# Design review: a minibinder against an Actinomycetes thioesterase

The target was a thioesterase from Actinomycetes.

Target sequence: MTSLPLFRETVRPEWIDYNGHLSEAFYVLVFGHATDAMMDAAGMDASYRADSGCSLYTVESHIRHLRDVPEGAHLGVRTRIIGAGGKKAHFTHEMYVLDAADAAPDGDDTVVATSELLALHVDRKAGRAVPFPEGVRNLLAPLVEPAPAWAGRSIARVV

Starting binder sequence: DKNRIVESRNLSAAPEPDGASALAEATFRSGRKETATVRVDLDGRPLNEPKIPYFYPLARAFIKI

Co-folded model of the target and the binder:
Amino acid sequence: MTSLPLFRETVRPEWIDYNGHLSEAFYVLVFGHATDAMMDAAGMDASYRADSGCSLYTVESHIRHLRDVPEGAHLGVRTRIIGAGGKKAHFTHEMYVLDAADAAPDGDDTVVATSELLALHVDRKAGRAVPFPEGVRNLLAPLVEPAPAWAGRSIARVV
Amino acid sequence: DKNRIVESRNLSAAPEPDGASALAEATFRSGRKETATVRVDLDGRPLNEPKIPYFYPLARAFIKI
């Protein structure tokens, strides 16, 4: 597989704020569900995490909320892995409102939110970053694709 | 709406044996910045239940167990 499938999720009523729009926290929840799907595709599913004691820990993140999302919206999240090192994964999400639950984004769809993340592969018991095992590396490598134009900037802490 | 959150990031993050925690920062359209501690369990589910709705920008991106 040369790219990750579009993750789809319909906004639930309990995610809507008093203004009738998706609450900002639930954009992040939906992005987390898209990250789960990415990890499943790369062999880091629930069994992997339980058996190995390893998972991804985010060390840098940057989320943009670009447009409101209405109640009942059908969301699509395009996930791109834009870098994979020995212990690191760098990936992005773009969120769209789809015309229907089974629709594809078309060329005129507007990105309503983005997420850019840098994560480390961490052994929970050892408390430190460890290399991806060969099986995971082999699944990650073909999924890596070019960064979107809006991403690839330095993620830095500004205090 | 100047109370709309336009951006968020983690300022610090810590893995824990039973989950993870992070200090998250939100930037509002007005330019105001706010921080909150967010906590997730080993399944990535939120453990905080703030009295006033608050942002969990790192909840699902922070740790996958």
């Amino acid at each position: 597989m040369t790219s990750l499938p579009l993750f789809r999720e319909t906004v639930r009523p309990e995610w809507i704020d008093y203004n009738g729009h998706l609450s900002e926290a639930f954009y992040v929840l939906v992005f987390g569900h898209a990250t789960d799907a990415m990890m499943d595709a790369a062999g880091m599913d629930a069994s992997y995490r339980a058996d190995s004691g390893c998972s991804l820990y985010t060390v840098e993140s940057h989320i943009r909320h670009l447009r409101d999302v209405p109640e009942g919206a059908h969301l699509g999240v395009r996930t791109r892995i834009i870098g994979a090192g020995g212990k690191k994964a760098h990936f992005t999400h773009e969120m769209y409102v789809l015309d229907a639950a089974d629709a594809a984004p078309d060329g005129d769809d507007t990105v309503v939110a983005t997420s850019e993340l840098l994560a480390l592969h961490v052994d929970r018991k050892a408390g430190r970053a460890v290399p991806f095992p060969e099986g995971v590396r082999n699944l990650l490598a073909p999924l890596v694709e070019p960064a979107p134009a809006w991403a690839g900037r330095s993620i830095a802490r500004v205090v | 709406d100047k109370n709309r959150i336009v951006e968020s990031r983690n300022l610090s993050a810590a893995p824990e044996p039973d989950g993870a925690s992070a200090l998250a920062e939100a930037t509002f359209r007005s330019g105001r910045k706010e921080t909150a501690t967010v906590r997730v369990d080993l399944d990535g589910r939120p453990l905080n239940e703030p009295k006033i709705p608050y942002f969990y920008p790192l909840a699902r991106a922070f740790i996958k167990i």

All structures and binding outcomes here were computed predictions, and none was tested by experiment.

## Step 1: E7->H

Probably, E7->H left the binder holding the target less tightly, according to the prediction. In the parent, the starting design, this glutamate on the first strand lay against target H62 and hydrogen-bonded to it. Histidine may have been a poorer partner for that ring, but the variant could not be placed reliably on the target, so its contacts were unknown. The parent was kept.

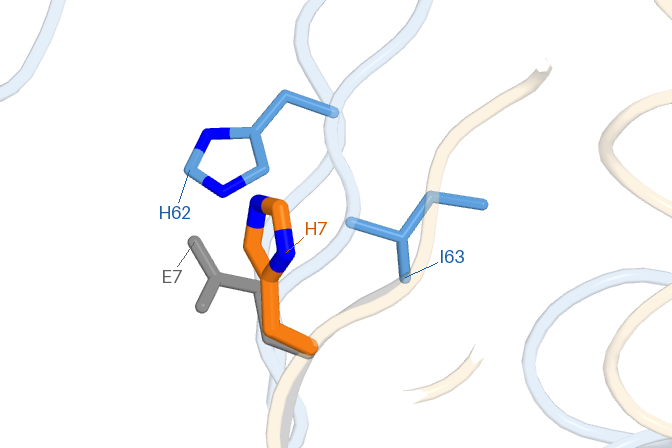
E7->H near target H62 and I63, with the variant laid onto the parent's pose, the old side chain gray, the new one orange and target residues blue. Only one of the repeated predictions is pictured each time, with dashes for its possible hydrogen bonds; a bond that most other predictions lack is treated as absent in the text.

## Step 2: A24->L

The A24->L change was predicted to help binding greatly. Position 24, on the second strand, had no consistent contact with the target as either residue. The gains appeared elsewhere: binder A13 met target V59, and binder Y54 settled against target V28 and H65. The larger hydrophobic side chain may have filled out the binder's core and positioned its strand and helix better. This variant became the parent.

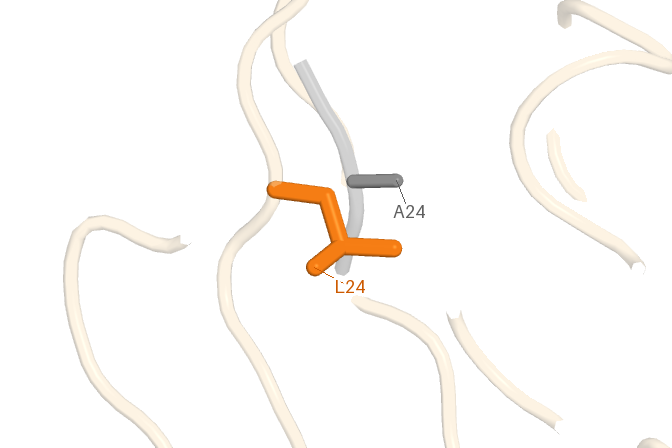
A24->L, with no target residue close enough to be drawn.

## Step 3: N10->Q

Predicted binding by the N10->Q variant trailed that of the parent. On the first strand, asparagine had hydrogen-bonded to target V59 and S61. The longer glutamine reached the backbone of target T58 instead, while keeping the main-chain pairing with S61. Binder F62 lost its own backbone bond to T58, and binder P57 left target V28, so the cost in this parent may have come from disturbing the helix. The substitution was not kept.

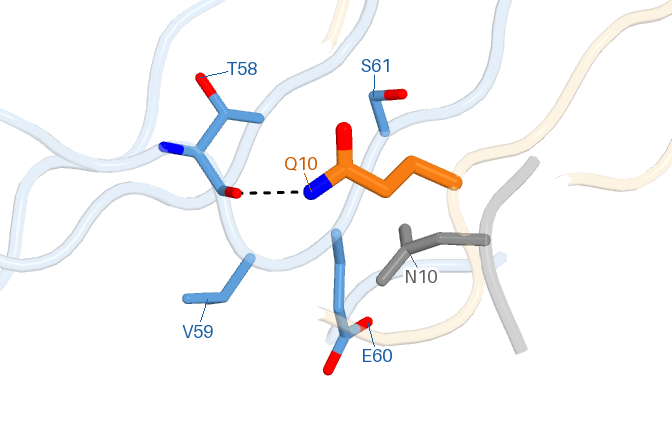
N10->Q beside target T58, V59, E60 and S61.

## Step 4: I5->L

In the model, I5->L probably left the binder attached far less tightly. The loop isoleucine had touched target E24 and bonded to it through its backbone. Leucine touched target E24 and H65 but lacked that bond. Binder R4 also lost its salt bridges to target D17 and E24, and binder Y54 left target V28. Isoleucine's branching near the backbone may have held the loop in shape, and it was retained.

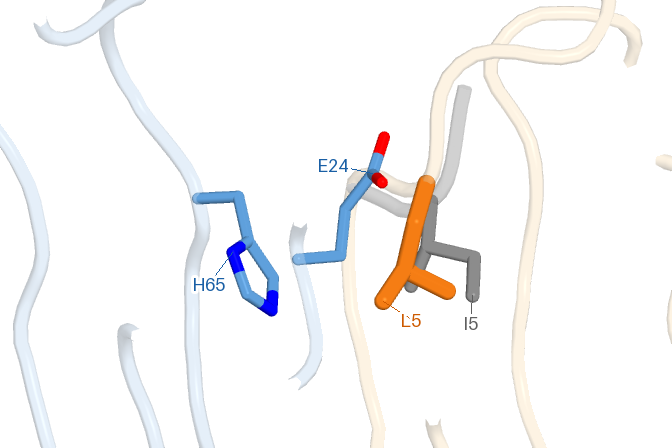
I5->L beside target E24 and H65.

## Step 5: F62->Q

The F62->Q change hurt predicted binding badly. Phenylalanine, on the binder's helix, had rested against target T58 and paired with its backbone. Glutamine instead hydrogen-bonded to target S61 and touched target I63, while binder Y54 lost its hold on target V28 and H65. A new polar bond apparently could not replace a large nonpolar ring in seating the helix. The parent stood.

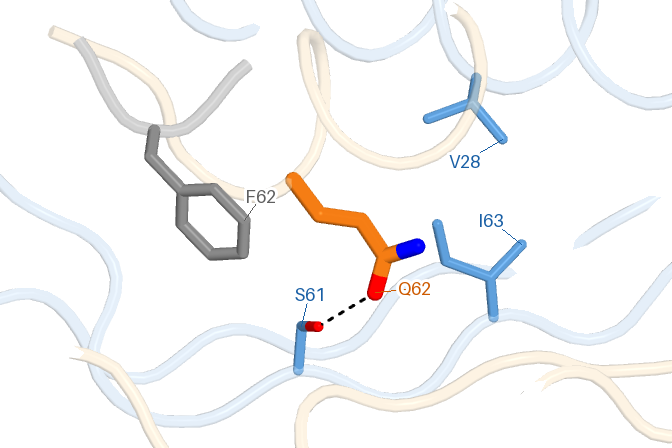
F62->Q near target V28, S61 and I63, with the parent laid onto the new pose.

## Step 6: V6->Y, R9->S and F62->N

Computed binding by the variant carrying V6->Y, R9->S and F62->N fell far behind that of the parent. On the first strand, position 6 still paired with the backbone of target H65, and position 9 still touched target H62. Binder N62 exchanged target T58 for a hydrogen bond to S61, and binder Y54 again left target V28 and H65. The resemblance to step 5 pointed to position 62, although the substitutions were not separated. None was kept.

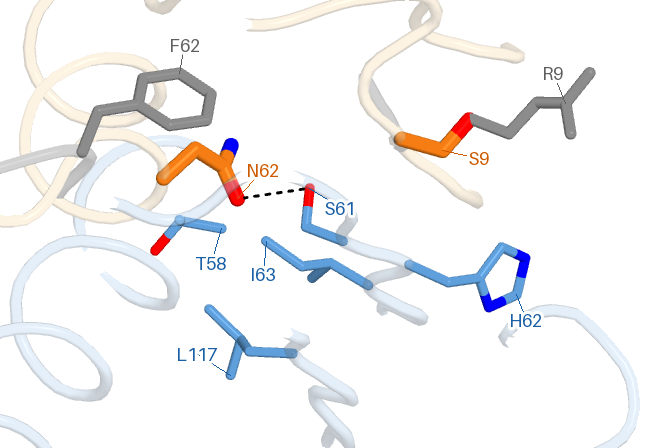
F62->N and R9->S near target T58, S61, H62, I63 and L117, with the parent laid onto the new pose.

## Step 7: A13->Q

A13->Q probably loosened the binder's modelled grip. Both residues touched target V59 from the first strand, and the variant added contacts from binder E7 to target H62 and from binder L42 to target R124. The contacts did not explain the decline. Alanine stayed.

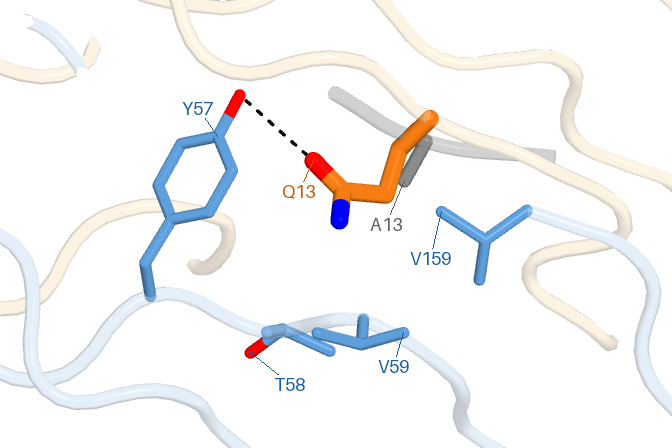
A13->Q near target Y57, T58, V59 and V159.

## Step 8: S8->L

The S8->L change was predicted to hurt binding severely. This first-strand position kept its backbone pairing with target I63, but binder Y54 came away from target E24 and V28, and binder A13 from target V59. Leucine may have been too bulky for the space available, displacing nearby parts of the binder. The parent was unchanged.

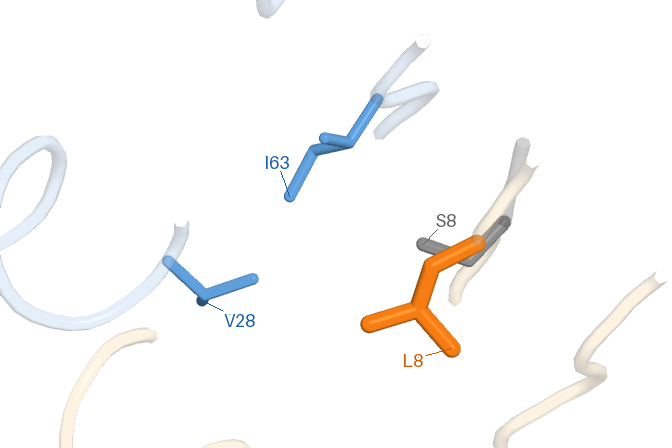
S8->L near target V28 and I63.

## Step 9: E7->F

Predicted binding by the E7->F variant lagged far behind the parent's. Glutamate had hydrogen-bonded to target H62 and lain against target R64. Phenylalanine touched both but could not make the bond, and among other shifts binder Y54 left target H65. Together with step 1, this suggested that an acidic side chain suited the histidine and arginine better than a ring did. Glutamate was retained.

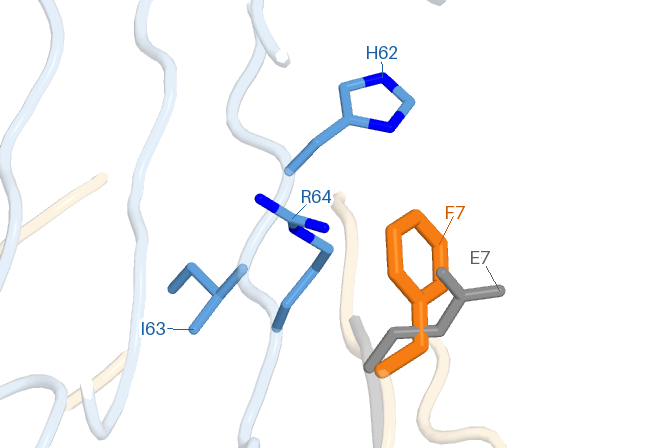
E7->F beside target H62, I63 and R64.

## Step 10: P57->L

Probably, P57->L left the binder bound more tightly, as modelled. Proline, in the helix, had touched target A25 and V28, whereas leucine touched A25 and F26. Binder N10 also moved its side-chain bonding from target V59 and S61 to the T58 backbone. Leucine may have offered a better nonpolar fit to the target's helix, or steadied the binder's own. This variant, which also carried A24->L, became the parent.

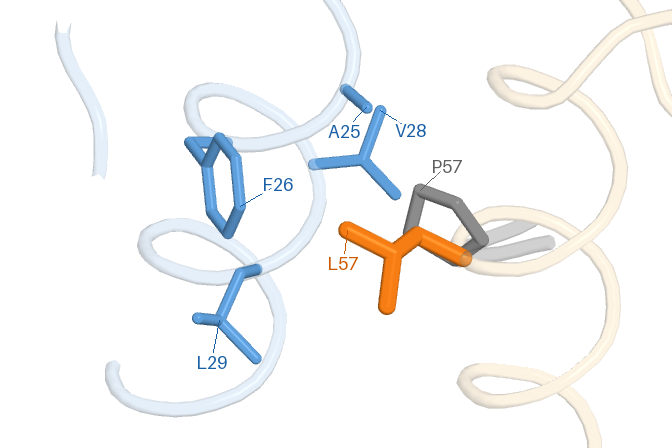
P57->L beside target A25, F26, V28 and L29.

## Step 11: K64->R

The K64->R change was about neutral for predicted binding. From the binder's terminal loop, lysine had stretched along target T35 and M39, bonded to the G32 backbone and formed a salt bridge with D36. Its main chain held target S55 and L56. Arginine preserved all of this, plausibly because it too has a long stem and a positive tip. The parent kept its lysine.

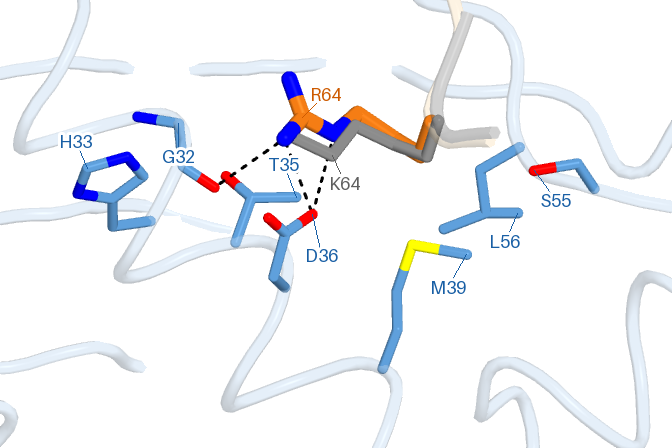
K64->R among target G32, T35, D36, M39, S55 and L56.

## Step 12: N10->Q, A26->V and V40->L

Computed binding by the variant with N10->Q, A26->V and V40->L surpassed that of the parent. Binder Q10 kept asparagine's bonds to target T58 and S61 and now also lay against T58. Positions 26 and 40, on the second and third strands, had no lasting target contact before or after. Binder S12 gained a backbone pairing with target V59, and binder A61 met target V28.

N10->Q alone had fared worse in step 3. The larger nonpolar residues, or the earlier P57->L, may have made a better setting for it, but no single substitution could take the credit. All three passed into the new parent.

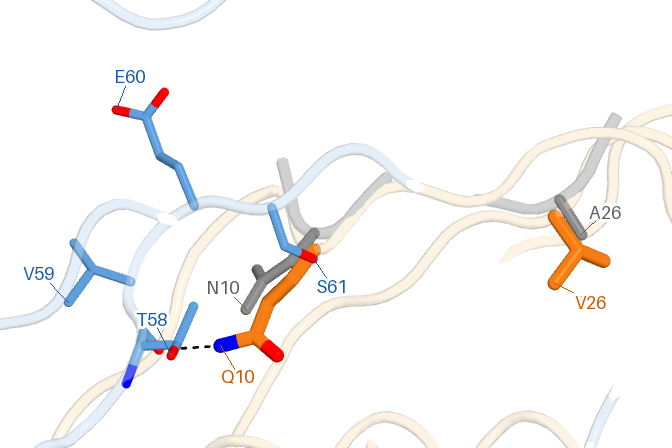
N10->Q and A26->V, with target T58, V59, E60 and S61.

## Step 13: A13->S, L42->Q and K64->G

Together, A13->S, L42->Q and K64->G probably left the modelled binder far more weakly bound. Binder S13 traded contact with target V59 for a bond to the T58 backbone, and loop position 42 lost its backbone bond to target R124. Binder G64 only grazed target S55 and L56, giving up lysine's whole network. That looked the likeliest cause, though it was not isolated. The parent stood.

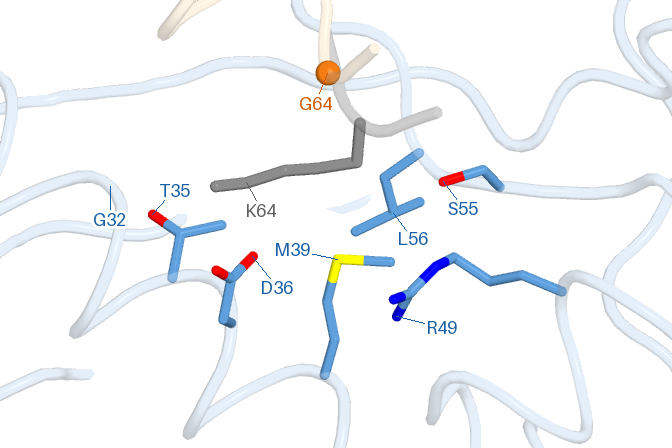
K64->G near target G32, T35, D36, M39, S55 and L56.

## Step 14: K64->D

The K64->D change was computed to hurt binding greatly. Aspartate made only a hydrogen bond to target S55, losing the salt bridge with D36, the contacts with G32, T35 and M39, and the pairing with L56. It was presumably too short to span that surface, and its negative charge would have opposed target D36. Lysine stayed.

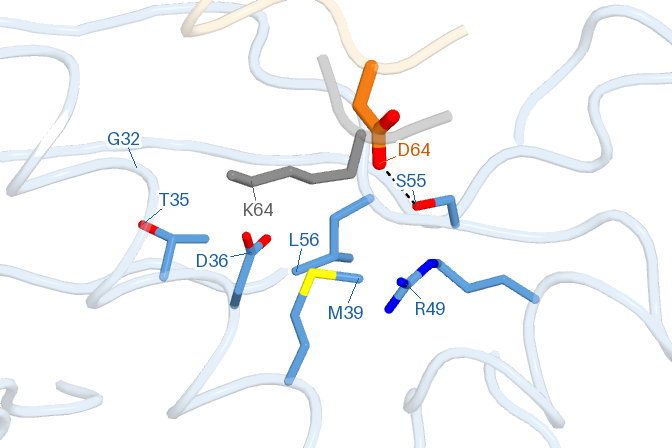
K64->D near target G32, T35, D36, M39, R49, S55 and L56.

## Step 15: A20->Q

Predicted binding by the A20->Q variant fell far short of the parent's. Alanine had touched target Y57 from the second strand. Glutamine kept that contact and added a bond to the target T58 backbone, but binder S12 lost its pairing with target V59. The longer side chain may have intruded where the two proteins' strands met. It was not carried forward.

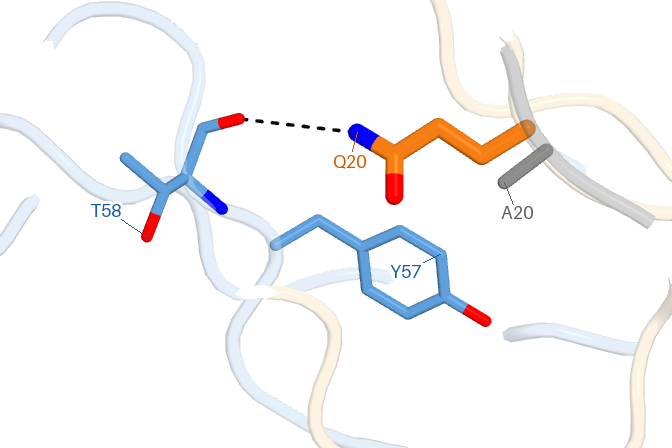
A20->Q beside target Y57 and T58.

## Step 16: Q10->L, T35->R and F62->H

By prediction, the binder substitutions Q10->L, T35->R and F62->H probably loosened the complex. Binder L10 kept its main-chain bonds to target S61 but had no amide for the T58 backbone. Binder position 35, on the third strand, made no regular target contact either way. Binder H62 retained the backbone bonds to target T58 and added a bond to S61, but lost phenylalanine's contacts with target F31, I63 and L117. Either loss could have contributed, and the parent was kept.

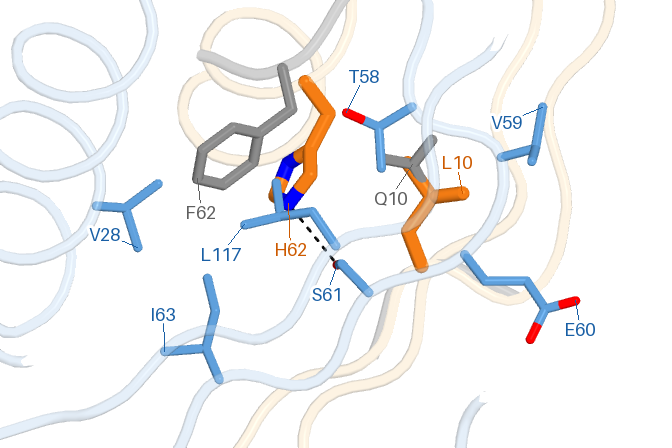
F62->H and Q10->L near target V28, T58, V59, E60, S61, I63 and L117.

## Step 17: S8->T, Y54->G and L57->R

The combined S8->T, Y54->G and L57->R change hurt predicted binding severely. On the helix, glycine gave up tyrosine's contacts with target E24, A25 and V28 and its hydrogen bond to H65. Binder T8 added a bond to target H65 and binder R57 touched target A25 and F26, but binder F62 lost target F31 and its backbone pairing with T58. Replacing a large ring with flexible glycine may have unseated the helix, though the other substitutions could have shared the blame. None was kept.

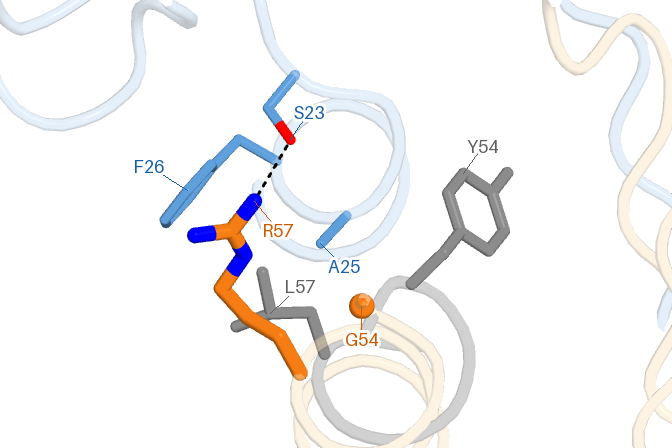
Y54->G and L57->R near target S23, A25 and F26, with the parent laid onto the new pose.

## Step 18: S8->V

Modelled binding by the S8->V variant trailed that of the parent by a wide margin. The backbone pairing with target I63 survived, but binder Y54 left target V28, as it had with S8->L. Further along the strand, binder Q10 lost a backbone bond to target S61, and binder S12 lost its pairing with target V59. Even valine seemed too bulky or too nonpolar for this site, and serine stayed.

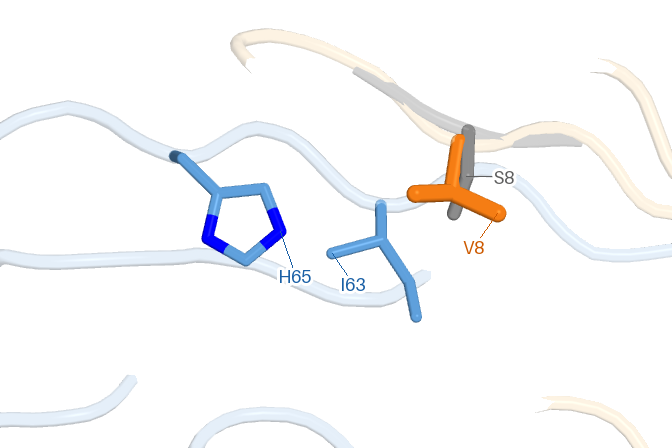
S8->V beside target I63 and H65.

## The resulting design

The best design was the one from step 12, carrying N10->Q, A24->L, A26->V, V40->L and P57->L. It was predicted to bind far better than the starting design, and its interface was modelled with confidence.

Final binder sequence: DKNRIVESRQLSAAPEPDGASALLEVTFRSGRKETATVRLDLDGRPLNEPKIPYFYLLARAFIKI

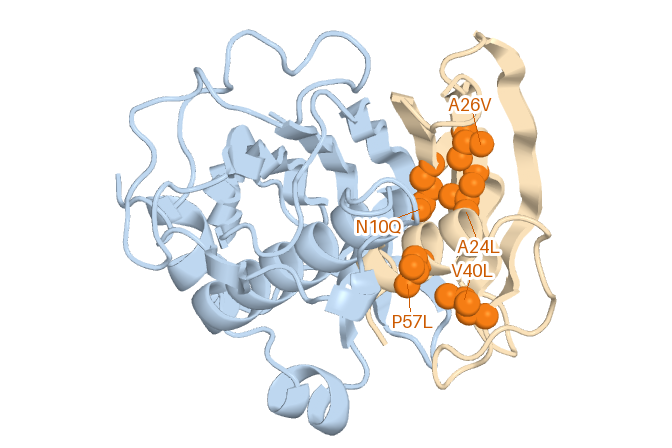
The whole final complex, with the target pale blue, the binder pale orange and the side chains that differ from the start as orange spheres.

## What this target wants from a binder

The predictions favored a binder strand running along the target's own, with the backbones of binder V6, S8, Q10 and S12 paired to target H65, I63, S61 and V59. They preferred glutamate at position 7, facing target H62, and small residues at positions 8, 13 and 20. Position 10 carried an amide, whose better length appeared to depend on the surrounding sequence. Ahead of the strand, binder R4 and I5 held target E24, and even leucine was a poor replacement for that isoleucine.

On the helix, the predictions favored large aromatic and nonpolar side chains: binder F62 against target F31, T58, I63 and L117, and binder L57 against target A25. Binder Y54 was never changed alone, but its contact with target V28 vanished in many of the poorest variants. Position 64 called for a long, positive side chain, lysine or arginine, to cross target T35 and M39 and reach D36. Away from the interface, leucine at binder position 24 gave the largest predicted gain, probably by supporting the fold.

The predictions argued against rings at binder position 7, added bulk at 8, 13 or 20, polar replacements at 62, and a short or acidic residue at 64. A new side-chain hydrogen bond was generally a poor trade when it cost backbone pairing or nonpolar contact.